User: The target is the cytotoxic translational repressor of a toxin-antitoxin stability system from Actinomycetes.

Target sequence: MTWPAASRKDHLRFCENEGWQEVGRATGGRVNHYLTFQLPLPDGRVLRTRISDPPNKDTYGAGLWKRILRDQLDVDEAAFWACVRDNVPPPRGMPTPERESIPVDLYRLLIGKAGLSEREVSAMTRDEAITAVATYWSRGE

Starting minibinder: SPSLAELIRRLRPFAEKIPIFREAYDMLLRLKRELPGMSGAARRRTERRLKAIARAYIRQGRKEQ

The predicted pose of the binder on its target:
């Protein structure tokens, strides 16, 4: 199936649906004619994209759009349209899930000393477990 | 009052010996590197929280030594 041509409004909708952050507009000259958005990804990258201001119904040419998808948004056409139409998050930038393992010493301390349940501790990230230990020790008076 | 960098340095001797202190040490270094990317208010709130975590671990490490 061929994909429809994307408009500047579709491009904006993608950024809104995925939760891109609008950044300050450059002052002066022709630079004021663009909205700029950033998206920090969990893998540590920060994507940037620009859209003509105001975003209208004019469509991008295919060549330019292919470059925007590749270089700015880092998605293919299917992921772009799933996000625009169905609010499905694009599948890039997500860390490969390794099982988050809380070191056994933290686990034993939280259950054995801080009195947390196994269910509560198993639901924690590593950073949350480290912080929970600090909370427990801060209560000790 | 010590900076976050100084508190992390004070934590290092415990982190070299005790695995749960190493976990806290590594987390604090990583999160400290993220502070400049935050807004002023969020940065200050986060820094205060990291300092509190560091102080709790340092105090406990000193009790066990």
């Amino acid at each position: 199936m061929t994909w429809p041509a994307a408009s500047r409004k579709d491009h904006l909708r993608f950024c809104e649906n995925e939760g891109w952050q609008e950044v300050g507009r450059a002052t002066g000259g022709r630079v004021n004619h663009y909205l700029t958005f950033q998206l920090p990804l969990p893998d540590g990258r920060v994507l940037r994209t620009r859209i003509s201001d105001p975003p209208n119904k004019d469509t991008y040419g295919a060549g330019l759009w292919k470059r925007i998808l590749r270089d700015q948004l880092d998605v293919d056409e299917a992921a772009f349209w799933a996000c625009v139409r169905d609010n499905v998050p694009p599948p890039r930038g997500m860390p490969t899930p390794e099982r988050e393992s809380i070191p056994v010493d933290l686990y034993r301390l939280l259950i054995g000393k801080a009195g947390l349940s196994e269910r509560e501790v198993s639901a924690m990230t590593r950073d949350e477990a480290i912080t929970a230990v600090a909370t427990y020790w801060s209560r000790g008076e | 009052s010590p900076s976050l960098a100084e508190l992390i340095r004070r934590l290092r001797p415990f982190a070299e010996k005790i695995p749960i202190f190493r976990e806290a040490y590594d987390m604090l270094l990583r999160l400290k590197r993220e502070l400049p990317g935050m807004s002023g208010a969020a940065r200050r709130r986060t820094e205060r929280r990291l300092k509190a975590i560091a102080r709790a671990y340092i105090r406990q490490g000193r009790k066990e030594q």

Every structure and effect on binding here comes from computational prediction, not measurement.

How does a candidate with the binder mutations I20V and E23K fare?

Model: It ranks worse than the starting sequence and has no reliable pose. Originally, Ile20 in the binder's second helix rests against the target's Asp105, Leu106 and Trp137, while Glu23 forms a salt bridge with target Arg126. Valine has less reach and lysine reverses the charge, so either could be responsible.

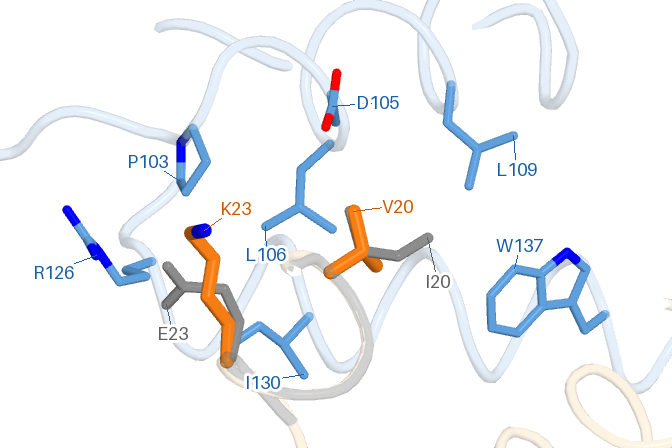
I20V and E23K are overlaid on the earlier pose near target Leu106, Arg126 and Trp137, with old side chains gray, new ones orange and target residues blue. Throughout, dashed lines are the polar contacts of just the one model drawn; the discussion ignores those that don't recur across predictions.

User: What about I20L with M27Y?

Model: This is a predicted loss. Leu20 keeps the target's Leu106 and Trp137 but trades Asp105 for Leu109. Farther along the helix, Tyr27 meets target Asp127 and Ile130 just as methionine does. Such similar contacts do not explain the result.

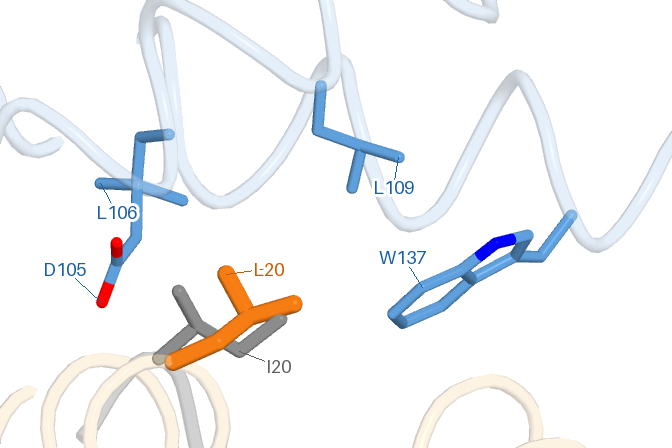
I20L is shown with target Asp105, Leu106, Leu109 and Trp137.

User: And I20N with R30Y?

Model: The candidate comes out behind in the prediction, and its placement is uncertain. Asparagine puts a polar group where isoleucine meets the target's hydrophobic Leu106 and Trp137. Tyrosine cannot reproduce the salt bridge from binder Arg30 to target Asp127. Both are plausible costs.

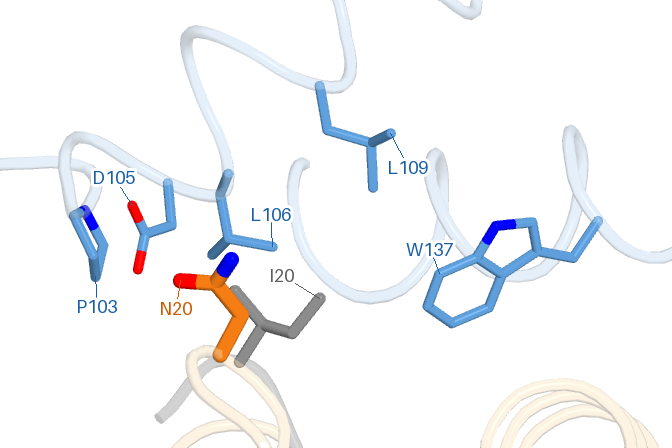
I20N is overlaid on the earlier pose beside target Asp105, Leu106 and Trp137.

User: What do A56F and Q60F do in the third helix?

Model: They make a poorer predicted binder. Phe56 reaches beyond target Ala134 to Val133 and Trp137, and Phe60 keeps glutamine's contact with Trp137. However, binder Ile20 and Phe21 lose that tryptophan, and Tyr57 loses target Ala134. Although Ile20 picks up target Leu109, the added rings may displace more useful packing than they supply.

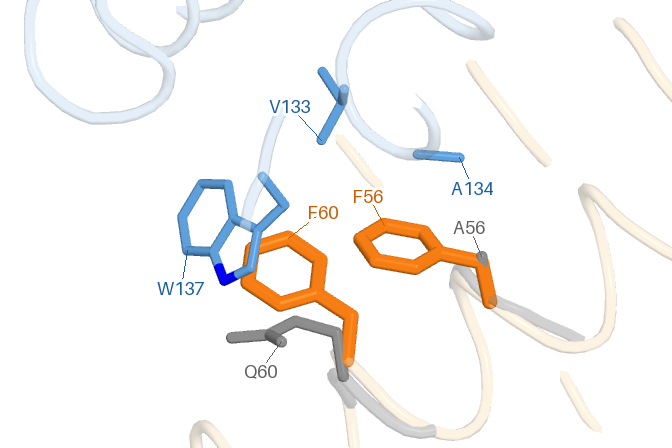
A56F and Q60F appear with target Val133, Ala134 and Trp137, the old binder overlaid on the new pose.

User: How about E23Q and A24I?

Model: The pair ranks worse, with no dependable pose. Glutamine lacks the charge that pairs binder Glu23 with target Arg126. Its neighbor Ala24 only grazes target Ile130, and a bulky, branched isoleucine may not fit there.

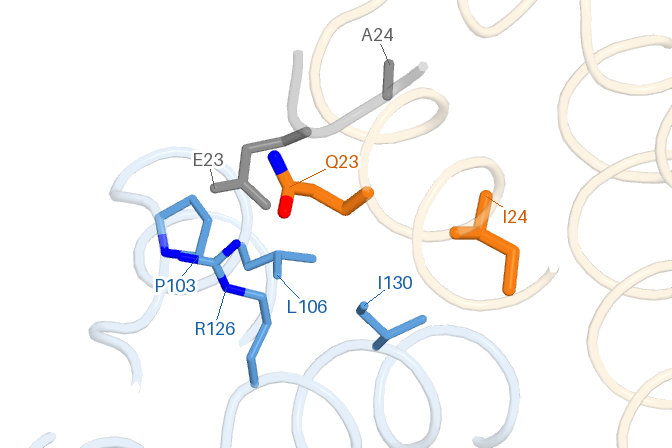
E23Q and A24I are shown with target Pro103, Leu106, Arg126 and Ile130.

User: What happens with R9Q, P19S and D26Y?

Model: They bring a predicted gain, and this candidate becomes the parent sequence. Early in the second helix, Pro19 hardly reaches target Asp105, whereas Ser19 hydrogen-bonds to it. Binder positions 9 and 26 have no steady target contact before or after. The new bond is a plausible cause, since proline cannot donate one, but the mutations arrive together. The pose also shifts, and binder Phe21 loses target Trp137.

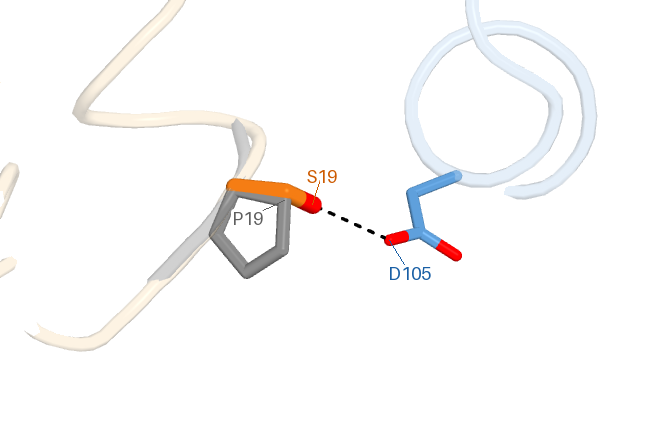
P19S appears beside target Asp105, with the old binder overlaid on the new pose.

User: Where do E16A and R30H leave the design?

Model: It comes out behind the parent sequence in the prediction. As the binder shifts, Ala16 in its first helix finds target Pro42, where glutamate has no steady partner, and Tyr26 meets target Met94. His30, however, loses arginine's salt bridge to target Asp127. Histidine is shorter and mostly neutral, and the lost pairing may outweigh the added packing.

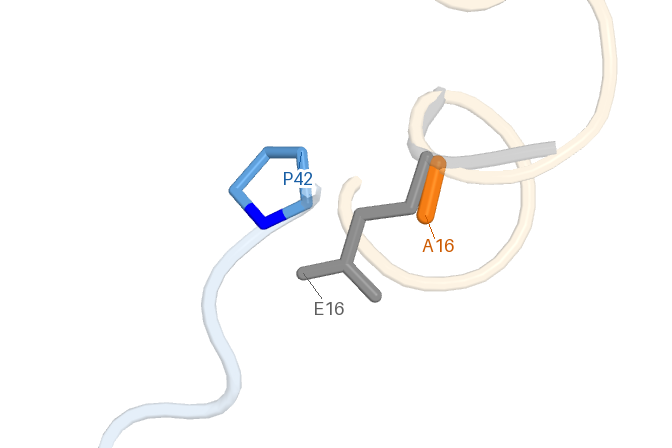
E16A appears beside target Pro42, with the old binder overlaid on the new pose.

User: What about R22F, R30T and Y57N?

Model: The predicted loss is large, and no pose is trustworthy. In the parent sequence, third-helix Tyr57 lies against the target's Ile130, Val133, Ala134 and Trp137 and hydrogen-bonds to the Ile130 backbone. Asparagine is probably too small and polar for that surface. Thr30 also gives up the charge that pairs with target Asp127, while binder Arg22 has no steady contact to lose.

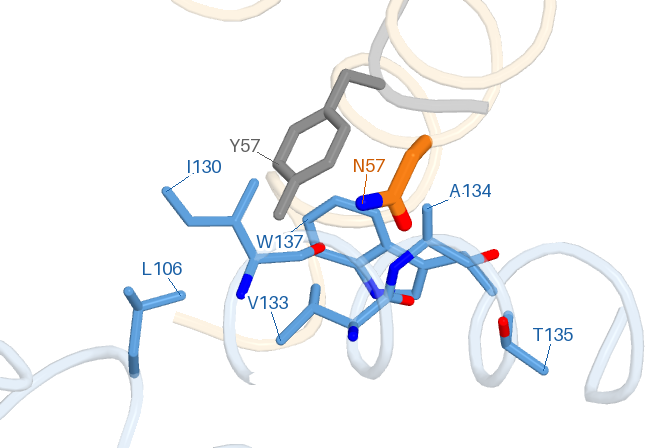
Y57N is overlaid on the earlier pose among target Ile130, Val133, Ala134 and Trp137.

User: And E23Y with L31K?

Model: These are predicted to strengthen binding, and both join the parent sequence. Tyr23 gives up the salt bridge to target Arg126 but retains Pro103, Leu106 and Ile130, adding packing and a hydrogen bond to Asp105. Lys31 forms a salt bridge with target Asp127, which leucine only brushes. In the shifted pose, binder Ile20 reaches target Leu109 and Phe21 regains target Trp137. Both mutations seem suited to these acidic neighbors, though their contributions cannot be separated.

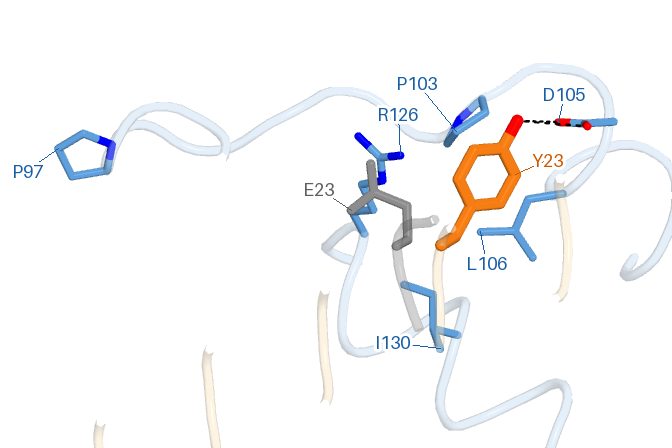
E23Y is shown with target Pro103, Asp105, Leu106, Arg126 and Ile130.

User: How do K32Y and P36A fare, late in the second helix?

Model: The candidate ranks better and becomes the parent sequence. Lys32 only skims the target's Asn87 and Pro89, but Tyr32 settles against Ala82, Asp86 and Val88 and hydrogen-bonds to Asp86. Ala36 lightly touches target Met1 and Ala78, where proline has no steady contact, and may suit the helix better.

The pose moves too. Binder Arg33 forms a salt bridge with target Asp76, and binder Gln9 bonds to the backbone of target Asn87, although Lys31 loses its packing against target Asp127. Engaging this additional patch probably underlies the gain.

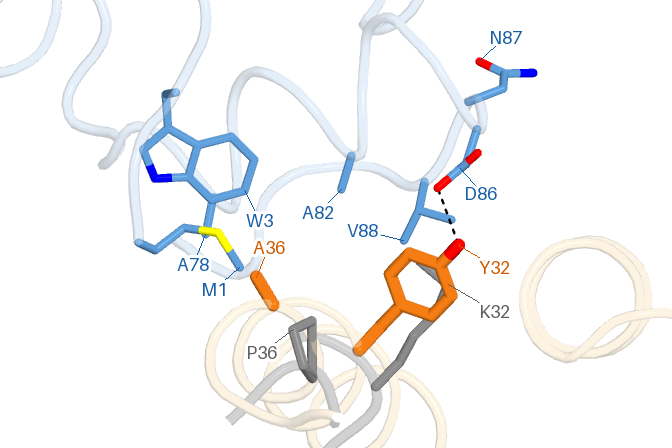
K32Y and P36A are shown with target Met1, Ala78, Ala82, Asp86 and Val88.

User: What follows from A36K and A56L?

Model: They are predicted to weaken binding. Lys36 gains a salt bridge to target Asp86, and Leu56 extends from target Ala134 to Ser138. Meanwhile, packing disappears between binder Tyr32 and target Ala82, and between binder Arg33 and target Asp76. The larger side chains may unsettle the existing fit.

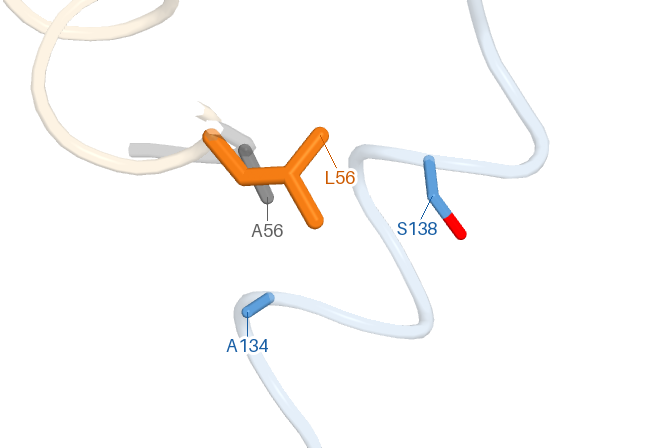
A56L is shown with target Ala134 and Ser138.

User: What about Y26V and Y32T?

Model: This is a poorer predicted binder. Val26 loses tyrosine's contact with target Met94. Thr32 keeps only target Val88, giving up Ala82 and the bond to Asp86. Binder Gln9 and Arg33 also lose contacts. Others appear, including binder Tyr25 against target Met94, but they apparently cannot replace the reach of the two rings.

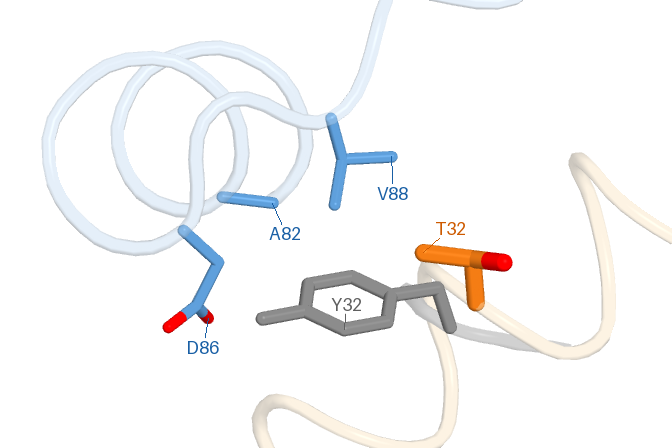
Y32T is shown with target Ala82, Asp86 and Val88.

User: And R12P, R22N and A56S together?

Model: They rank far worse, leaving the binder's placement unresolved. In the parent sequence, Arg12 grazes target Pro89, Arg22 has no steady partner, and Ala56 rests on target Ala134. These modest contacts hardly explain so large a loss. Proline could disrupt the first helix, but its effect is not isolated.

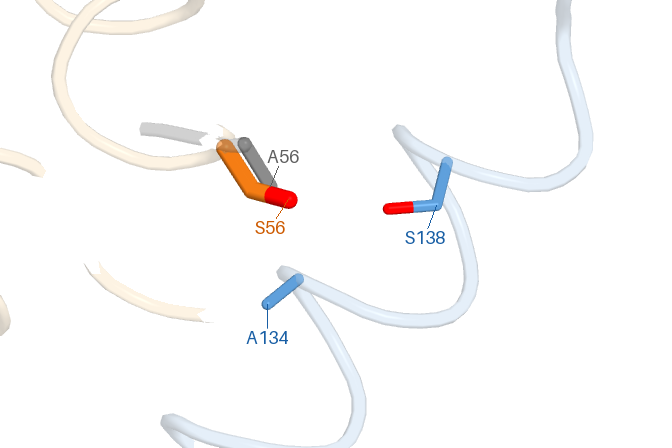
A56S is overlaid on the earlier pose near target Ala134 and Ser138.

User: How does the candidate with A5V, I20E and R30E do?

Model: It comes out far behind in the prediction. Glu20 keeps target Leu109 but loses Leu106 and brings a negative charge near Asp105. Glu30 replaces arginine's salt bridges to target Glu98 and Asp127 with another negative charge beside Asp127. Binder Tyr23 also loses its hold on target Asp105. Repulsion is a likely cause, while first-helix Val5 firms up a light contact with target Val88.

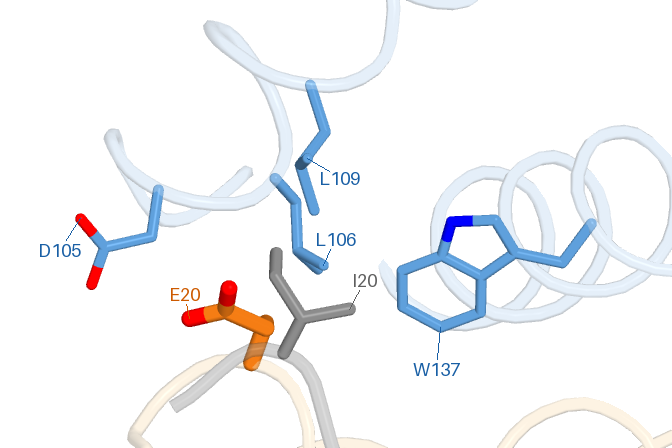
I20E is shown with target Asp105, Leu106, Leu109 and Trp137.

User: What do Y23H and Y26L do?

Model: They produce a large predicted loss. His23 still hydrogen-bonds to target Asp105 but lacks tyrosine's packing against Asp105 and Arg126. Leu26 only brushes the target loop around Met94, where tyrosine makes steady contact. Binder Phe21, Tyr32 and Arg33 lose packing too, despite new loop contacts elsewhere. This suggests that keeping the hydrogen bond is not enough when both side chains shrink.

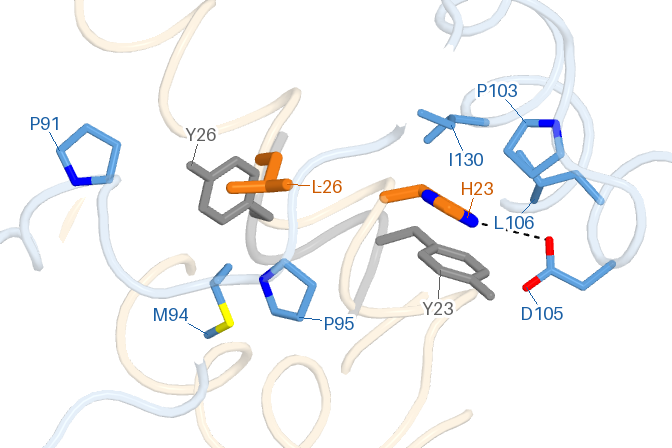
Y23H and Y26L are shown with target Met94, Pro103, Asp105, Leu106 and Ile130.

User: How about Y32D with Y57I?

Model: That makes a much poorer predicted binder. Asp32 loses tyrosine's steady contacts, perhaps because it is short and shares the charge of target Asp86. Ile57 retains the target's Ala134 and Trp137 but loses Val133 and Ile130, including the backbone hydrogen bond. The pose shifts, and binder Gln9 and Tyr23 lose their hydrogen bonds as well.

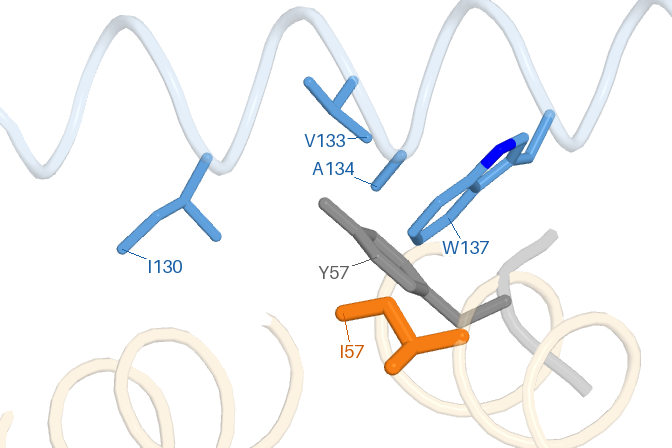
Y57I is shown with target Ile130, Val133, Ala134 and Trp137.

User: And Y23K with R33S?

Model: These are predicted to weaken binding greatly. Lys23 forms a salt bridge with target Asp105, but loses Ile130 and sits near the positively charged Arg126. Ser33 scarcely reaches the target's Asp76, Ala78, Ala79 and Pro91, which arginine covers, and the Asp76 salt bridge is gone. Lost packing and unfavorable charge changes probably both contribute.

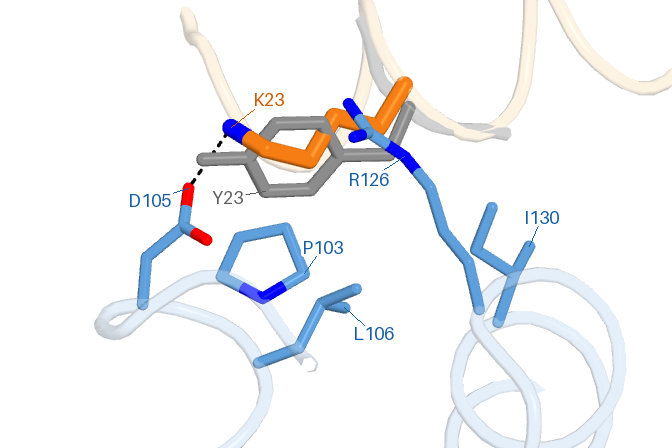
Y23K is shown with target Pro103, Asp105, Leu106, Arg126 and Ile130.

User: Which design ranks best overall, and what does this target want from a binder?

Model: The best carries R9Q, P19S, E23Y, D26Y, L31K, K32Y and P36A. It ranks far better than the start, and its interface is predicted with confidence.

Final sequence: SPSLAELIQRLRPFAEKISIFRYAYYMLLRKYRELAGMSGAARRRTERRLKAIARAYIRQGRKEQ

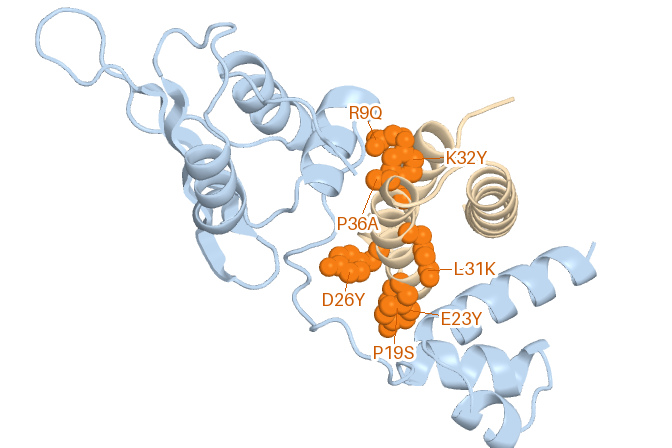
The whole final complex shows the target in pale blue, the binder in pale orange and side chains that differ from the start as orange spheres.

The predictions favor hydrophobic packing combined with hydrogen-bond donors and positive charges facing the target's acidic residues. Because every candidate combines mutations, preferences at single positions remain inferences.

For packing, they favor binder Ile20 against target Leu106 and Leu109, and tyrosines that both pack and hydrogen-bond: Tyr23 at target Asp105, Tyr32 at target Asp86, and Tyr57 along the target helix from Ile130 to Trp137. Binder Tyr26 adds contact with target Met94, and small Ala56 suits target Ala134. Binder Phe21, Met27, Leu29 and Ile53 supply further packing.

Around these, they favor binder Arg30 and Lys31 opposite target Asp127, and binder Arg33 opposite target Asp76. The binder's polar Ser19 and Gln9 bond to target Asp105 and the Asn87 backbone, respectively.

They disfavor candidates with acidic side chains at binder positions 20, 30 or 32, lysine at 23, smaller replacements for the interface tyrosines or arginines, or proline at 12. Extra bulk at 56 also accompanies predicted losses, in candidates that gain new contacts while giving up established ones.